# Side-chain preferences at the interface between a minibinder and an alpha/beta fold hydrolase

The target was an alpha/beta fold hydrolase from Bacteroidota, possibly a single domain of a larger protein.

Target sequence: MPVLHSKIIGNGYPFLILHGFLGSGDNWKTLGSQYTEEGFEVHLIDQRNHGRSFHSDEFNYDLLSEDLIAYMVQHGLPEAMVMGHSMGGKTAMQFACSHPERTKKLIVADIAPKYYPAHHQQIIEGLQSLDFDQIGSRGEADNQLSKKIKDFGTRQFLLKNLYWVDKAHMGFRFNLPVLAQKMGEIGENISSNALFRGPTLFIRGDRSEYVSLQDISEIERHFPSAILETVDAAGHWLHAENPEQFFDKTLAFIKS

The site was a largely helical surface bordered by loops and strands, and the binder was a 64-residue minibinder.

Starting binder sequence: RPFTKRDYILFGYFLKSFEDETEDITKANGGKPDIAKIEELLRKQVAYFFFFVANPSPDDDYDR

Backbone model:
Amino acid sequence: MPVLHSKIIGNGYPFLILHGFLGSGDNWKTLGSQYTEEGFEVHLIDQRNHGRSFHSDEFNYDLLSEDLIAYMVQHGLPEAMVMGHSMGGKTAMQFACSHPERTKKLIVADIAPKYYPAHHQQIIEGLQSLDFDQIGSRGEADNQLSKKIKDFGTRQFLLKNLYWVDKAHMGFRFNLPVLAQKMGEIGENISSNALFRGPTLFIRGDRSEYVSLQDISEIERHFPSAILETVDAAGHWLHAENPEQFFDKTLAFIKS
Amino acid sequence: RPFTKRDYILFGYFLKSFEDETEDITKANGGKPDIAKIEELLRKQVAYFFFFVANPSPDDDYDR
């Protein structure tokens, strides 16, 4: 079984961080460093088909959870703190429910245990519109992408995935063909009977539509020890939009 | 920390995007600036700008 790529920083109790769709562990570098100052060995993990991790035609939350098991075995980790954002939060939920003995505490950022209809089509179409024969810089990629995606933050998140494929051509590190084909899997729910009784935090952005008060009963059914926190003045990318409050609230939970 | 060349290039992208999105907001408001929406846009884009300044990746040096 291939093993996920990660950047490991700090020393102490293992803390695994899982990025969202089209992200990578690099999105979590600054927050990860803050957690290391609190005595954690932070693992900034690239999920399959993302960042520097392996590419595969197979992509669903059962497989994403199994990748995390293989990762923990390879690194000699019997147990860890686990946090995931969005897609990474669903992976973390699936993992904690399947392997409760390996999950010390669970943190789920801005996603709920429910089905999400496919909603990434416009982003995927924007990415597919890029003509890499005409792109020799990040600026040129941004100019093309801005014709399809107007949001500055969204474009910069996506463009962090640019790299030089060879000396003449840029491309994306993520596996765009597979992720486009499998984007419906991103929205899939965890099993209806999935259960994790351990300490759990769901943390949402106050301006995000991903998690609402109407989701509390389903959260509590799957995660009876869950608490819900809200980050002020933040949308779906809450760790970028209000990183100080995100850190403070997650750390308070971790130390509780 | 002092801004690097990459940070200034990113700042250029920020400014152009802010100008473009402000123009779109103004068009949607009958040609008049919607100050509340523009202020929220600025707050959000500033947060993103500093997030990306703070979170470089090994591949971020694409602009030569």

On the target, Phe152, Gly153, Gln156 and Phe157 formed a packing surface, with the acidic Asp151 and Glu241 nearby. Both helices of the binder lay against this region. The end of the second helix met target Lys29, Thr30 and Lys160, and an acidic tail ran past target Arg52, Arg138 and Arg173.

All structures and outcomes were computed rather than measured, with each effect judged by comparing predicted interfaces. Every mutant was made from, and compared with, the running best, initially the starting design.

## The Phe152 surface and the Thr30 edge

The predicted effect of binder Ser17→Pro was strongly unfavorable for binding. The serine, in the first helix, had rested against target Phe152, and the mutant could not be placed on the target with confidence. Proline lacks a backbone amide hydrogen and probably distorted the helix.

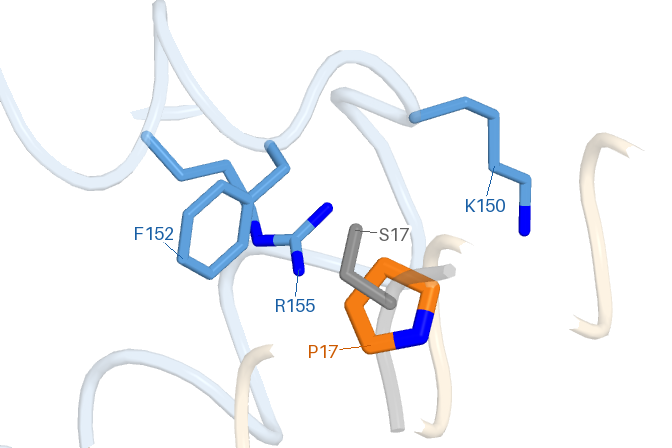
Binder Ser17→Pro, with the old side chain in gray, the new one in orange, and target Lys150, Phe152 and Arg155 in blue. Here and below, any dashes link polar atoms that lie close in one sampled model; the text counts only contacts that most of the models share.

For Phe52→Val, in the binder's second helix, predicted binding went down. The phenylalanine had spanned target Gln156, Phe157 and Lys160, whereas valine reached only Gln156, and binder Tyr48 also lost contact with target Phe152. A short, branched side chain apparently could not cover the surface occupied by the ring.

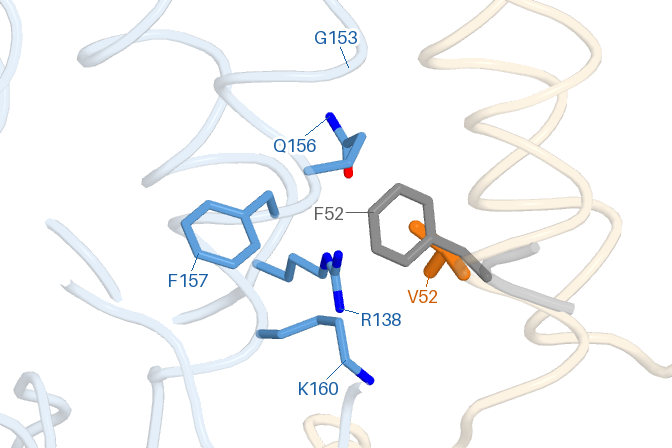
Binder Phe52→Val beside target Gln156, Phe157 and Lys160.

Carrying Asn55→Trp, the binder was expected to bind far more weakly than the running best. At the end of the second helix, the asparagine had hydrogen-bonded to the backbone of target Lys29 and Thr30 and to the Thr30 side chain, while its own backbone bonded to target Lys160. No reliable binding mode emerged with tryptophan, which was probably too bulky and could not reproduce the bonds of an amide.

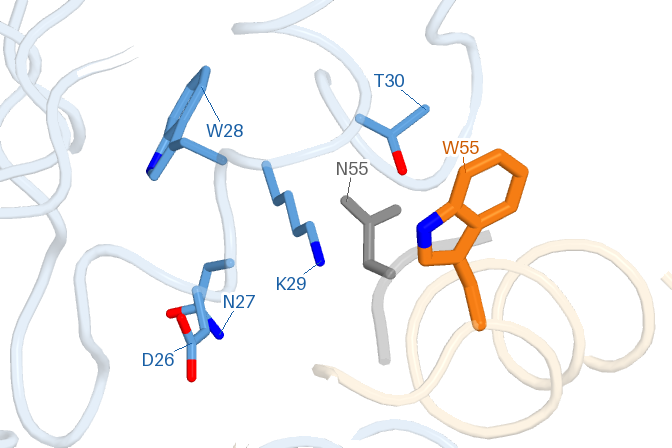
Binder Asn55→Trp beside the target segment from Asp26 to Thr30.

With Gln45→Leu, the binder was predicted to hold the target less firmly. Both residues touched target Phe152 from the second helix, so the local contact did not explain the decline. Losses appeared farther away, including the hydrogen bond from binder Asn55 to target Lys29 and the salt bridge from binder Asp60 to target Lys160.

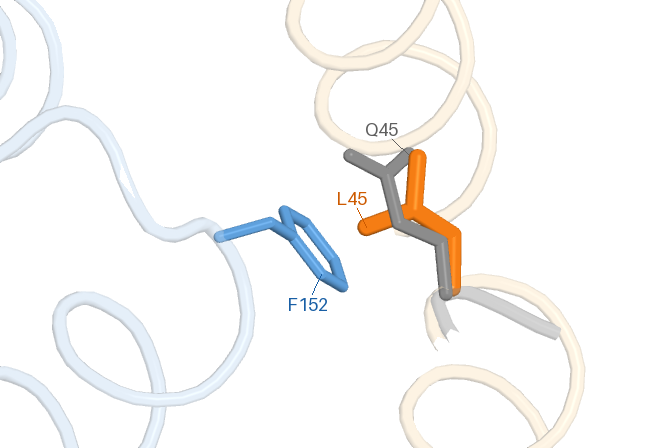
Binder Gln45→Leu beside target Phe152.

## The margins at Asp151 and Asp26

Glu21→Trp on the binder's first helix lowered predicted binding relative to the running best. The glutamate had sat near the like charge of target Asp151, and tryptophan removed that apparent repulsion but only grazed target Lys150. Binder Ser17 and Gln45 gained hydrogen bonds, yet the salt bridge between binder Lys44 and target Asp151 disappeared, which may have cost more.

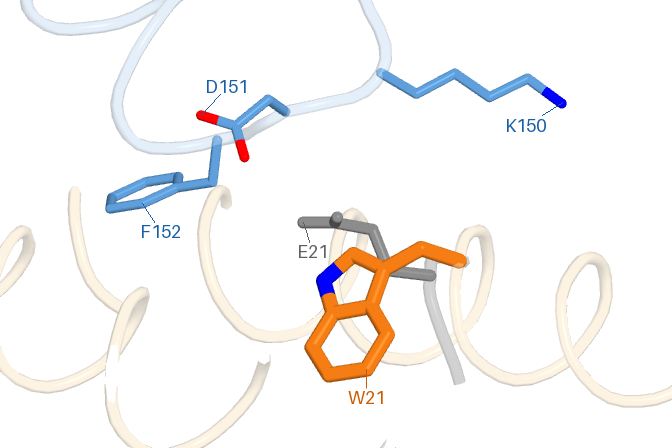
Binder Glu21→Trp beside target Lys150, Asp151 and Phe152.

The computed effect of Ser57→Asp, in the binder's tail, was about neutral, and the substitution was not kept. The serine had lain against target Asp26. Aspartate formed a salt bridge with target Arg138 but brought a like charge close to Asp26, and binder Asp60 lost its bridge to target Lys160. These changes plausibly cancelled.

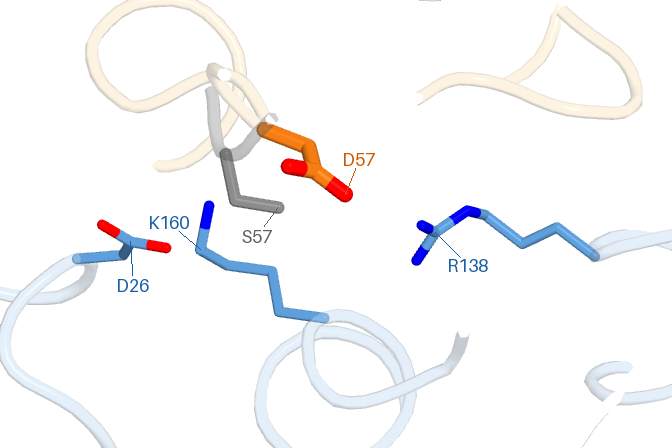
Binder Ser57→Asp among target Asp26, Arg138 and Lys160.

Predicted binding went down with binder Glu21→Tyr. Unlike tryptophan, tyrosine settled against target Lys150 and Asp151 and hydrogen-bonded to the Asp151 backbone. Both aromatic mutants, however, lost the bridge from binder Lys44 to target Asp151, suggesting that this pairing mattered more than the added contacts.

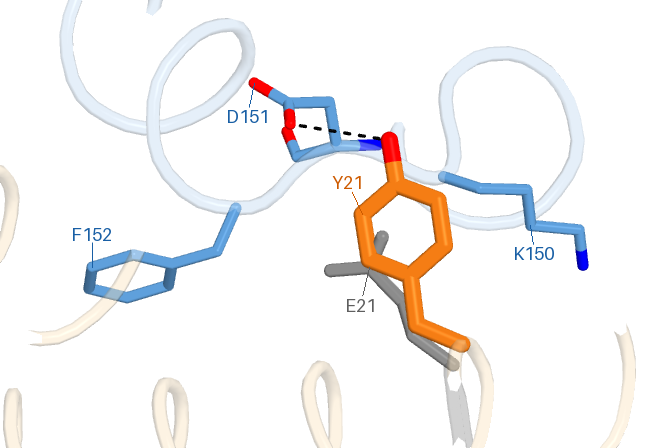
Binder Glu21→Tyr beside target Lys150, Asp151 and Phe152.

## The helical face from Phe152 to Glu241

Carrying Phe14→Glu, the binder was predicted to be much weaker than the running best. The first-helix phenylalanine had met the ring of target Phe152, and with glutamate the placement of the binder became uncertain. The likely cause was the cost of setting a charge against a nonpolar surface.

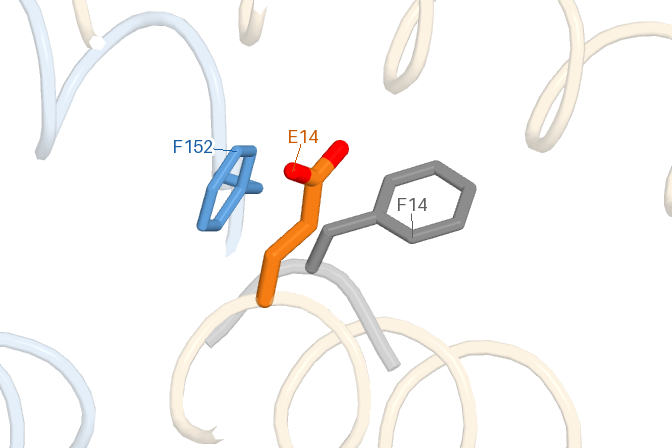
Binder Phe14→Glu beside target Phe152.

With Lys44→Glu, the binder was expected to hold the target far less firmly. From the second helix, the lysine had paired with target Asp151 and leaned on target Glu241. The mutant gave no dependable complex, consistent with repulsion between the new carboxylate and these acidic neighbors.

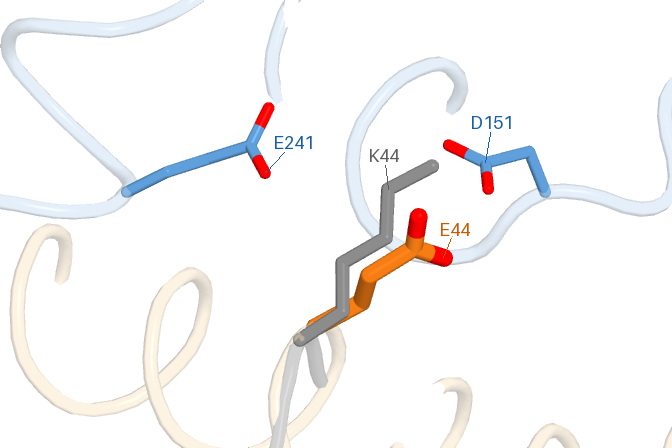
Binder Lys44→Glu laid onto the earlier design's pose, with target Asp151 and Glu241.

Leu10→Thr on the binder brought predicted binding below that of the running best. The leucine, in the first helix, had fitted against target Phe152 and Gln156, whereas threonine scarcely reached either. The smaller, more polar side chain probably left this space underfilled.

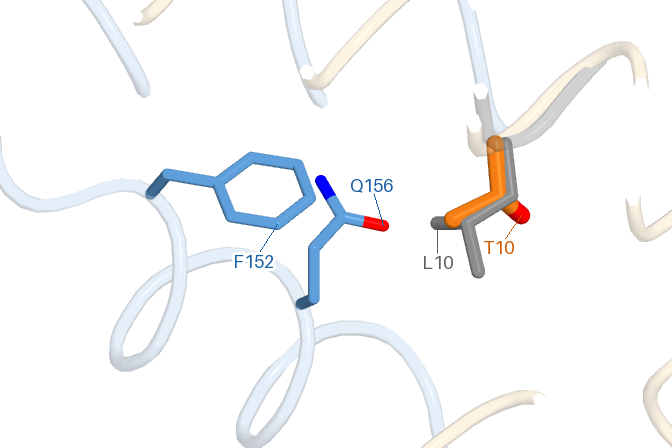
Binder Leu10→Thr beside target Phe152 and Gln156.

The predicted effect of binder Tyr48→His was favorable, and this mutant became the running best. In the second helix, histidine preserved the contacts with target Phe152, Gly153 and Glu241, including the hydrogen bond to Glu241, but gave up those with Trp237 and Ala240. Binder Phe49 now reached target Phe152, and binder Glu21 reached target Lys150. The smaller ring may have let the helices seat better while still offering Glu241 a hydrogen-bond donor.

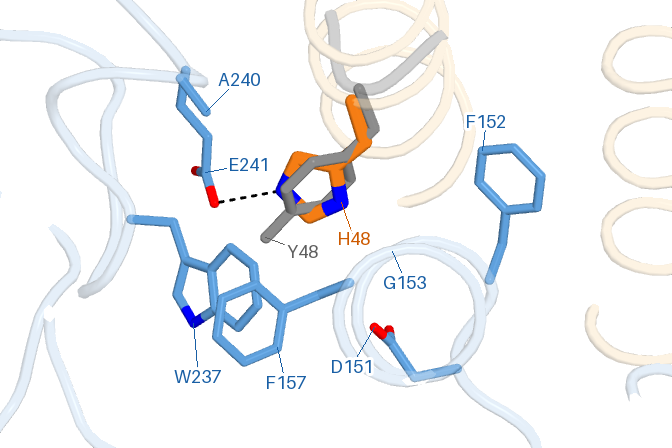
Binder Tyr48→His among target Phe152, Gly153, Trp237, Ala240 and Glu241.

## The end of the second helix and the tail

For binder Asn55→Gln, made with His48 in place, predicted binding fell sharply. Glutamine kept a hydrogen bond to the side chain of target Thr30, but the bonds to the Thr30 backbone and to target Lys160 were lost. The binder also shifted, its Leu10 leaving target Phe152 and Gln156 for Arg138. One extra methylene apparently put the amide out of register.

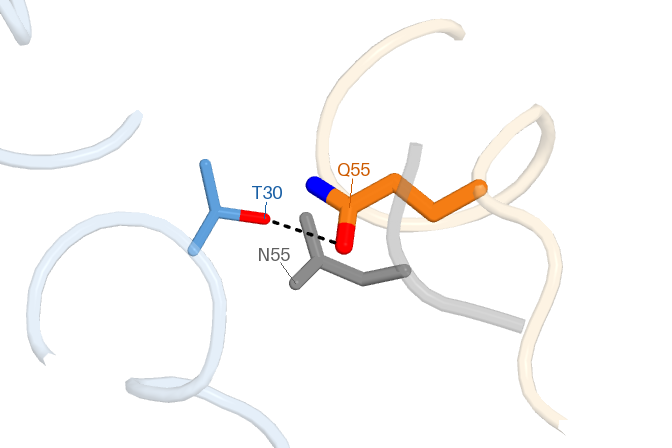
Binder Asn55→Gln beside target Thr30, with the old binder laid onto the new pose.

Carrying Asp59→Lys, the binder was expected to be weaker than the running best. This tail aspartate had formed salt bridges with target Arg52 and Arg173, touched Tyr163 and bonded through its backbone to Arg138. Lysine found no stable partner, as might be anticipated on a basic surface. Binder Asp61 took over the bridges to Arg52 and Arg173, evidently without full compensation.

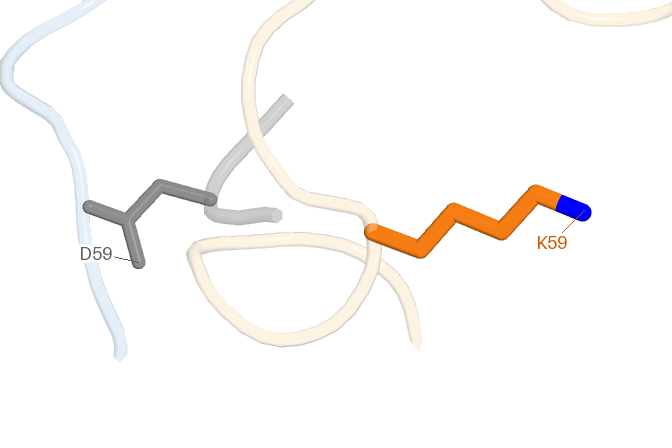
Binder Asp59→Lys, with the old binder laid onto the new pose.

With Asn55→Ser, the modelled binder held the target far less firmly. Serine made none of the asparagine's hydrogen bonds and merely brushed target Lys160, and binder Leu10 again moved to target Arg138. Since shorter, longer and bulkier residues had all fared badly, the position seemed to require both the amide and the reach of asparagine.

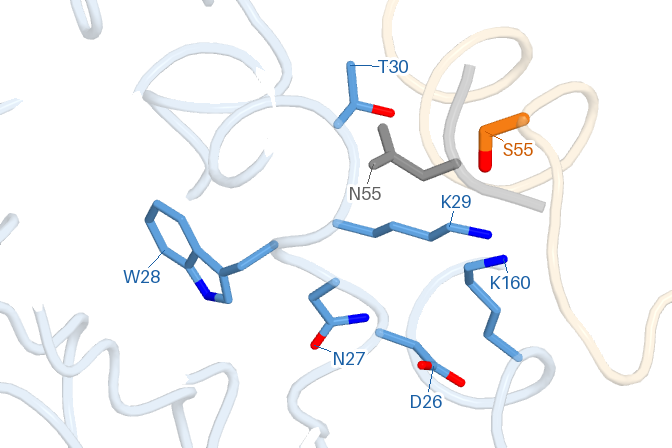
Binder Asn55→Ser among target Lys29, Thr30 and Lys160.

Pro56→Ala on the binder raised predicted binding, and the mutant, which retained His48, became the running best. The proline backbone had hydrogen-bonded to target Lys29, whereas alanine only skimmed target Lys29 and Lys160. The backbone of binder Ala54 now bonded to Lys29 instead, and binder Asp59 exchanged target Arg52 for Lys7 as a salt-bridge partner. Alanine's own contacts did not explain the gain, but removing a rigid proline at the start of the tail may have let its neighbors settle more favorably.

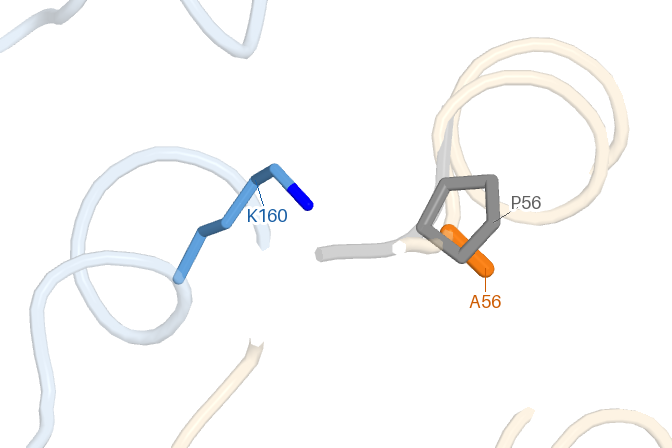
Binder Pro56→Ala beside target Lys160.

## Side chains around Phe152 and Gln156

The computed effect of binder Gln45→Thr was unfavorable for binding. Threonine touched target Phe152 as glutamine had, and nothing changed elsewhere, so the contacts offered no explanation. Threonine's low helix propensity could have contributed, although it would not account for the earlier decline with leucine.

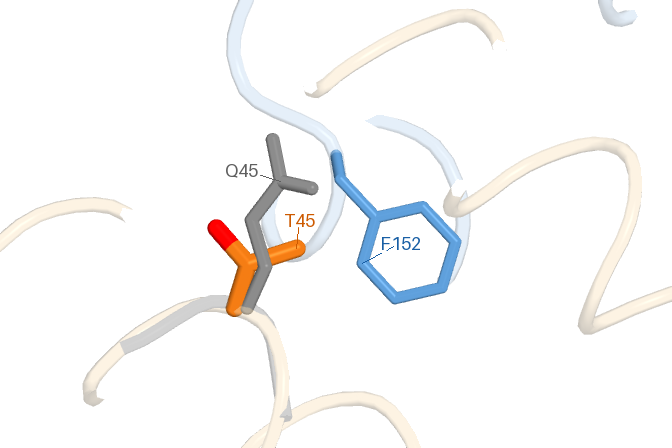
Binder Gln45→Thr beside target Phe152.

For binder Phe52→Leu, predicted binding dropped. The ring had covered target Gly153, Gln156 and Phe157, while leucine contacted Phe152 and Gln156, and binder Phe49 lost its contact with target Phe152. Neither leucine nor valine reached Phe157, which suggested a need for a broad aromatic side chain rather than hydrophobicity alone.

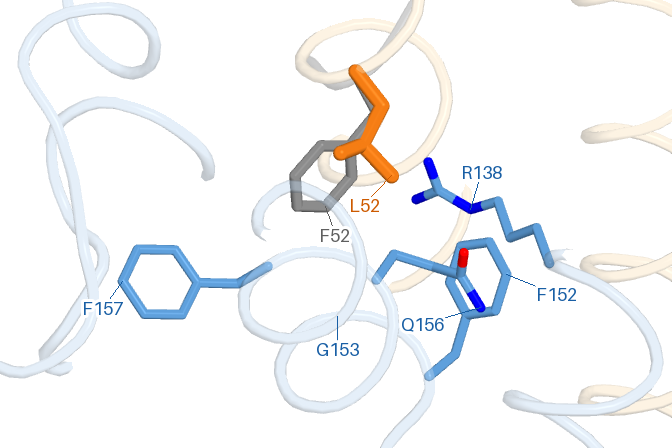
Binder Phe52→Leu among target Phe152, Gly153, Gln156 and Phe157.

Carrying Ser17→Phe, the binder was predicted to be far weaker than the running best. Phenylalanine extended the serine's contact with target Phe152 to Lys150 and Asp151, and binder Gln45 gained hydrogen bonds. However, both Gln45 and binder His48 parted from Phe152. The large ring probably crowded the second helix away from that residue.

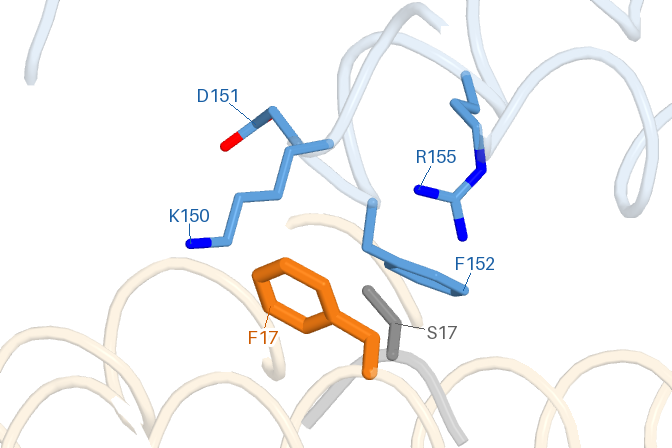
Binder Ser17→Phe among target Lys150, Asp151, Phe152 and Arg155.

## The interface as a whole

The best design overall combined Tyr48→His and Pro56→Ala. Its interface was modelled with confidence, and its predicted binding was far better than that of the starting design.

Final binder sequence: RPFTKRDYILFGYFLKSFEDETEDITKANGGKPDIAKIEELLRKQVAHFFFFVANASPDDDYDR

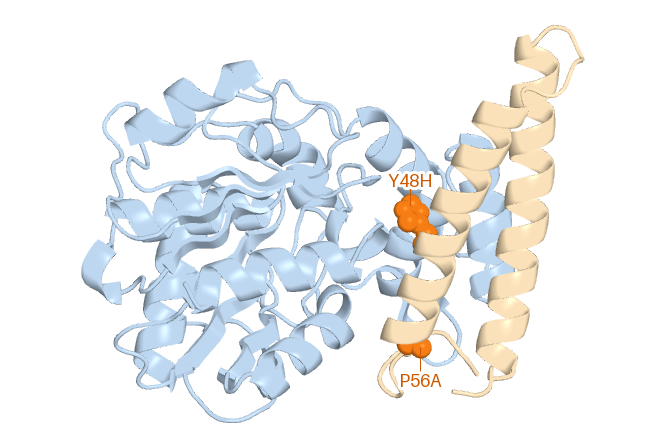
The whole final complex, with the target in pale blue, the binder in pale orange, and the side chains changed by Tyr48→His and Pro56→Ala as orange spheres.

The predictions favored a binder that enclosed target Phe152 with closely fitted side chains. On the first helix, this meant nonpolar Leu10 and Phe14 and a small, helix-compatible Ser17. On the second, it meant glutamine at 45, histidine at 48 bonding to target Glu241, and an aromatic ring at 52 reaching target Phe157.

Among the binder's polar contacts, the predictions favored Lys44 opposite target Asp151, Asn55 at target Thr30, and an acidic residue at 59 facing the target's basic side chains. Alanine was preferred to proline at binder position 56.

The binder changes to avoid were proline or bulk at 17, polar replacements at 10 and 14, smaller aliphatic residues at 52, charge reversals at 44 and 59, and every tested replacement of Gln45 or Asn55. Aromatic residues at 21 also lowered predicted binding, even though they removed a like-charge pair. New contacts at a single position were thus a poor guide unless the surrounding interactions were considered too.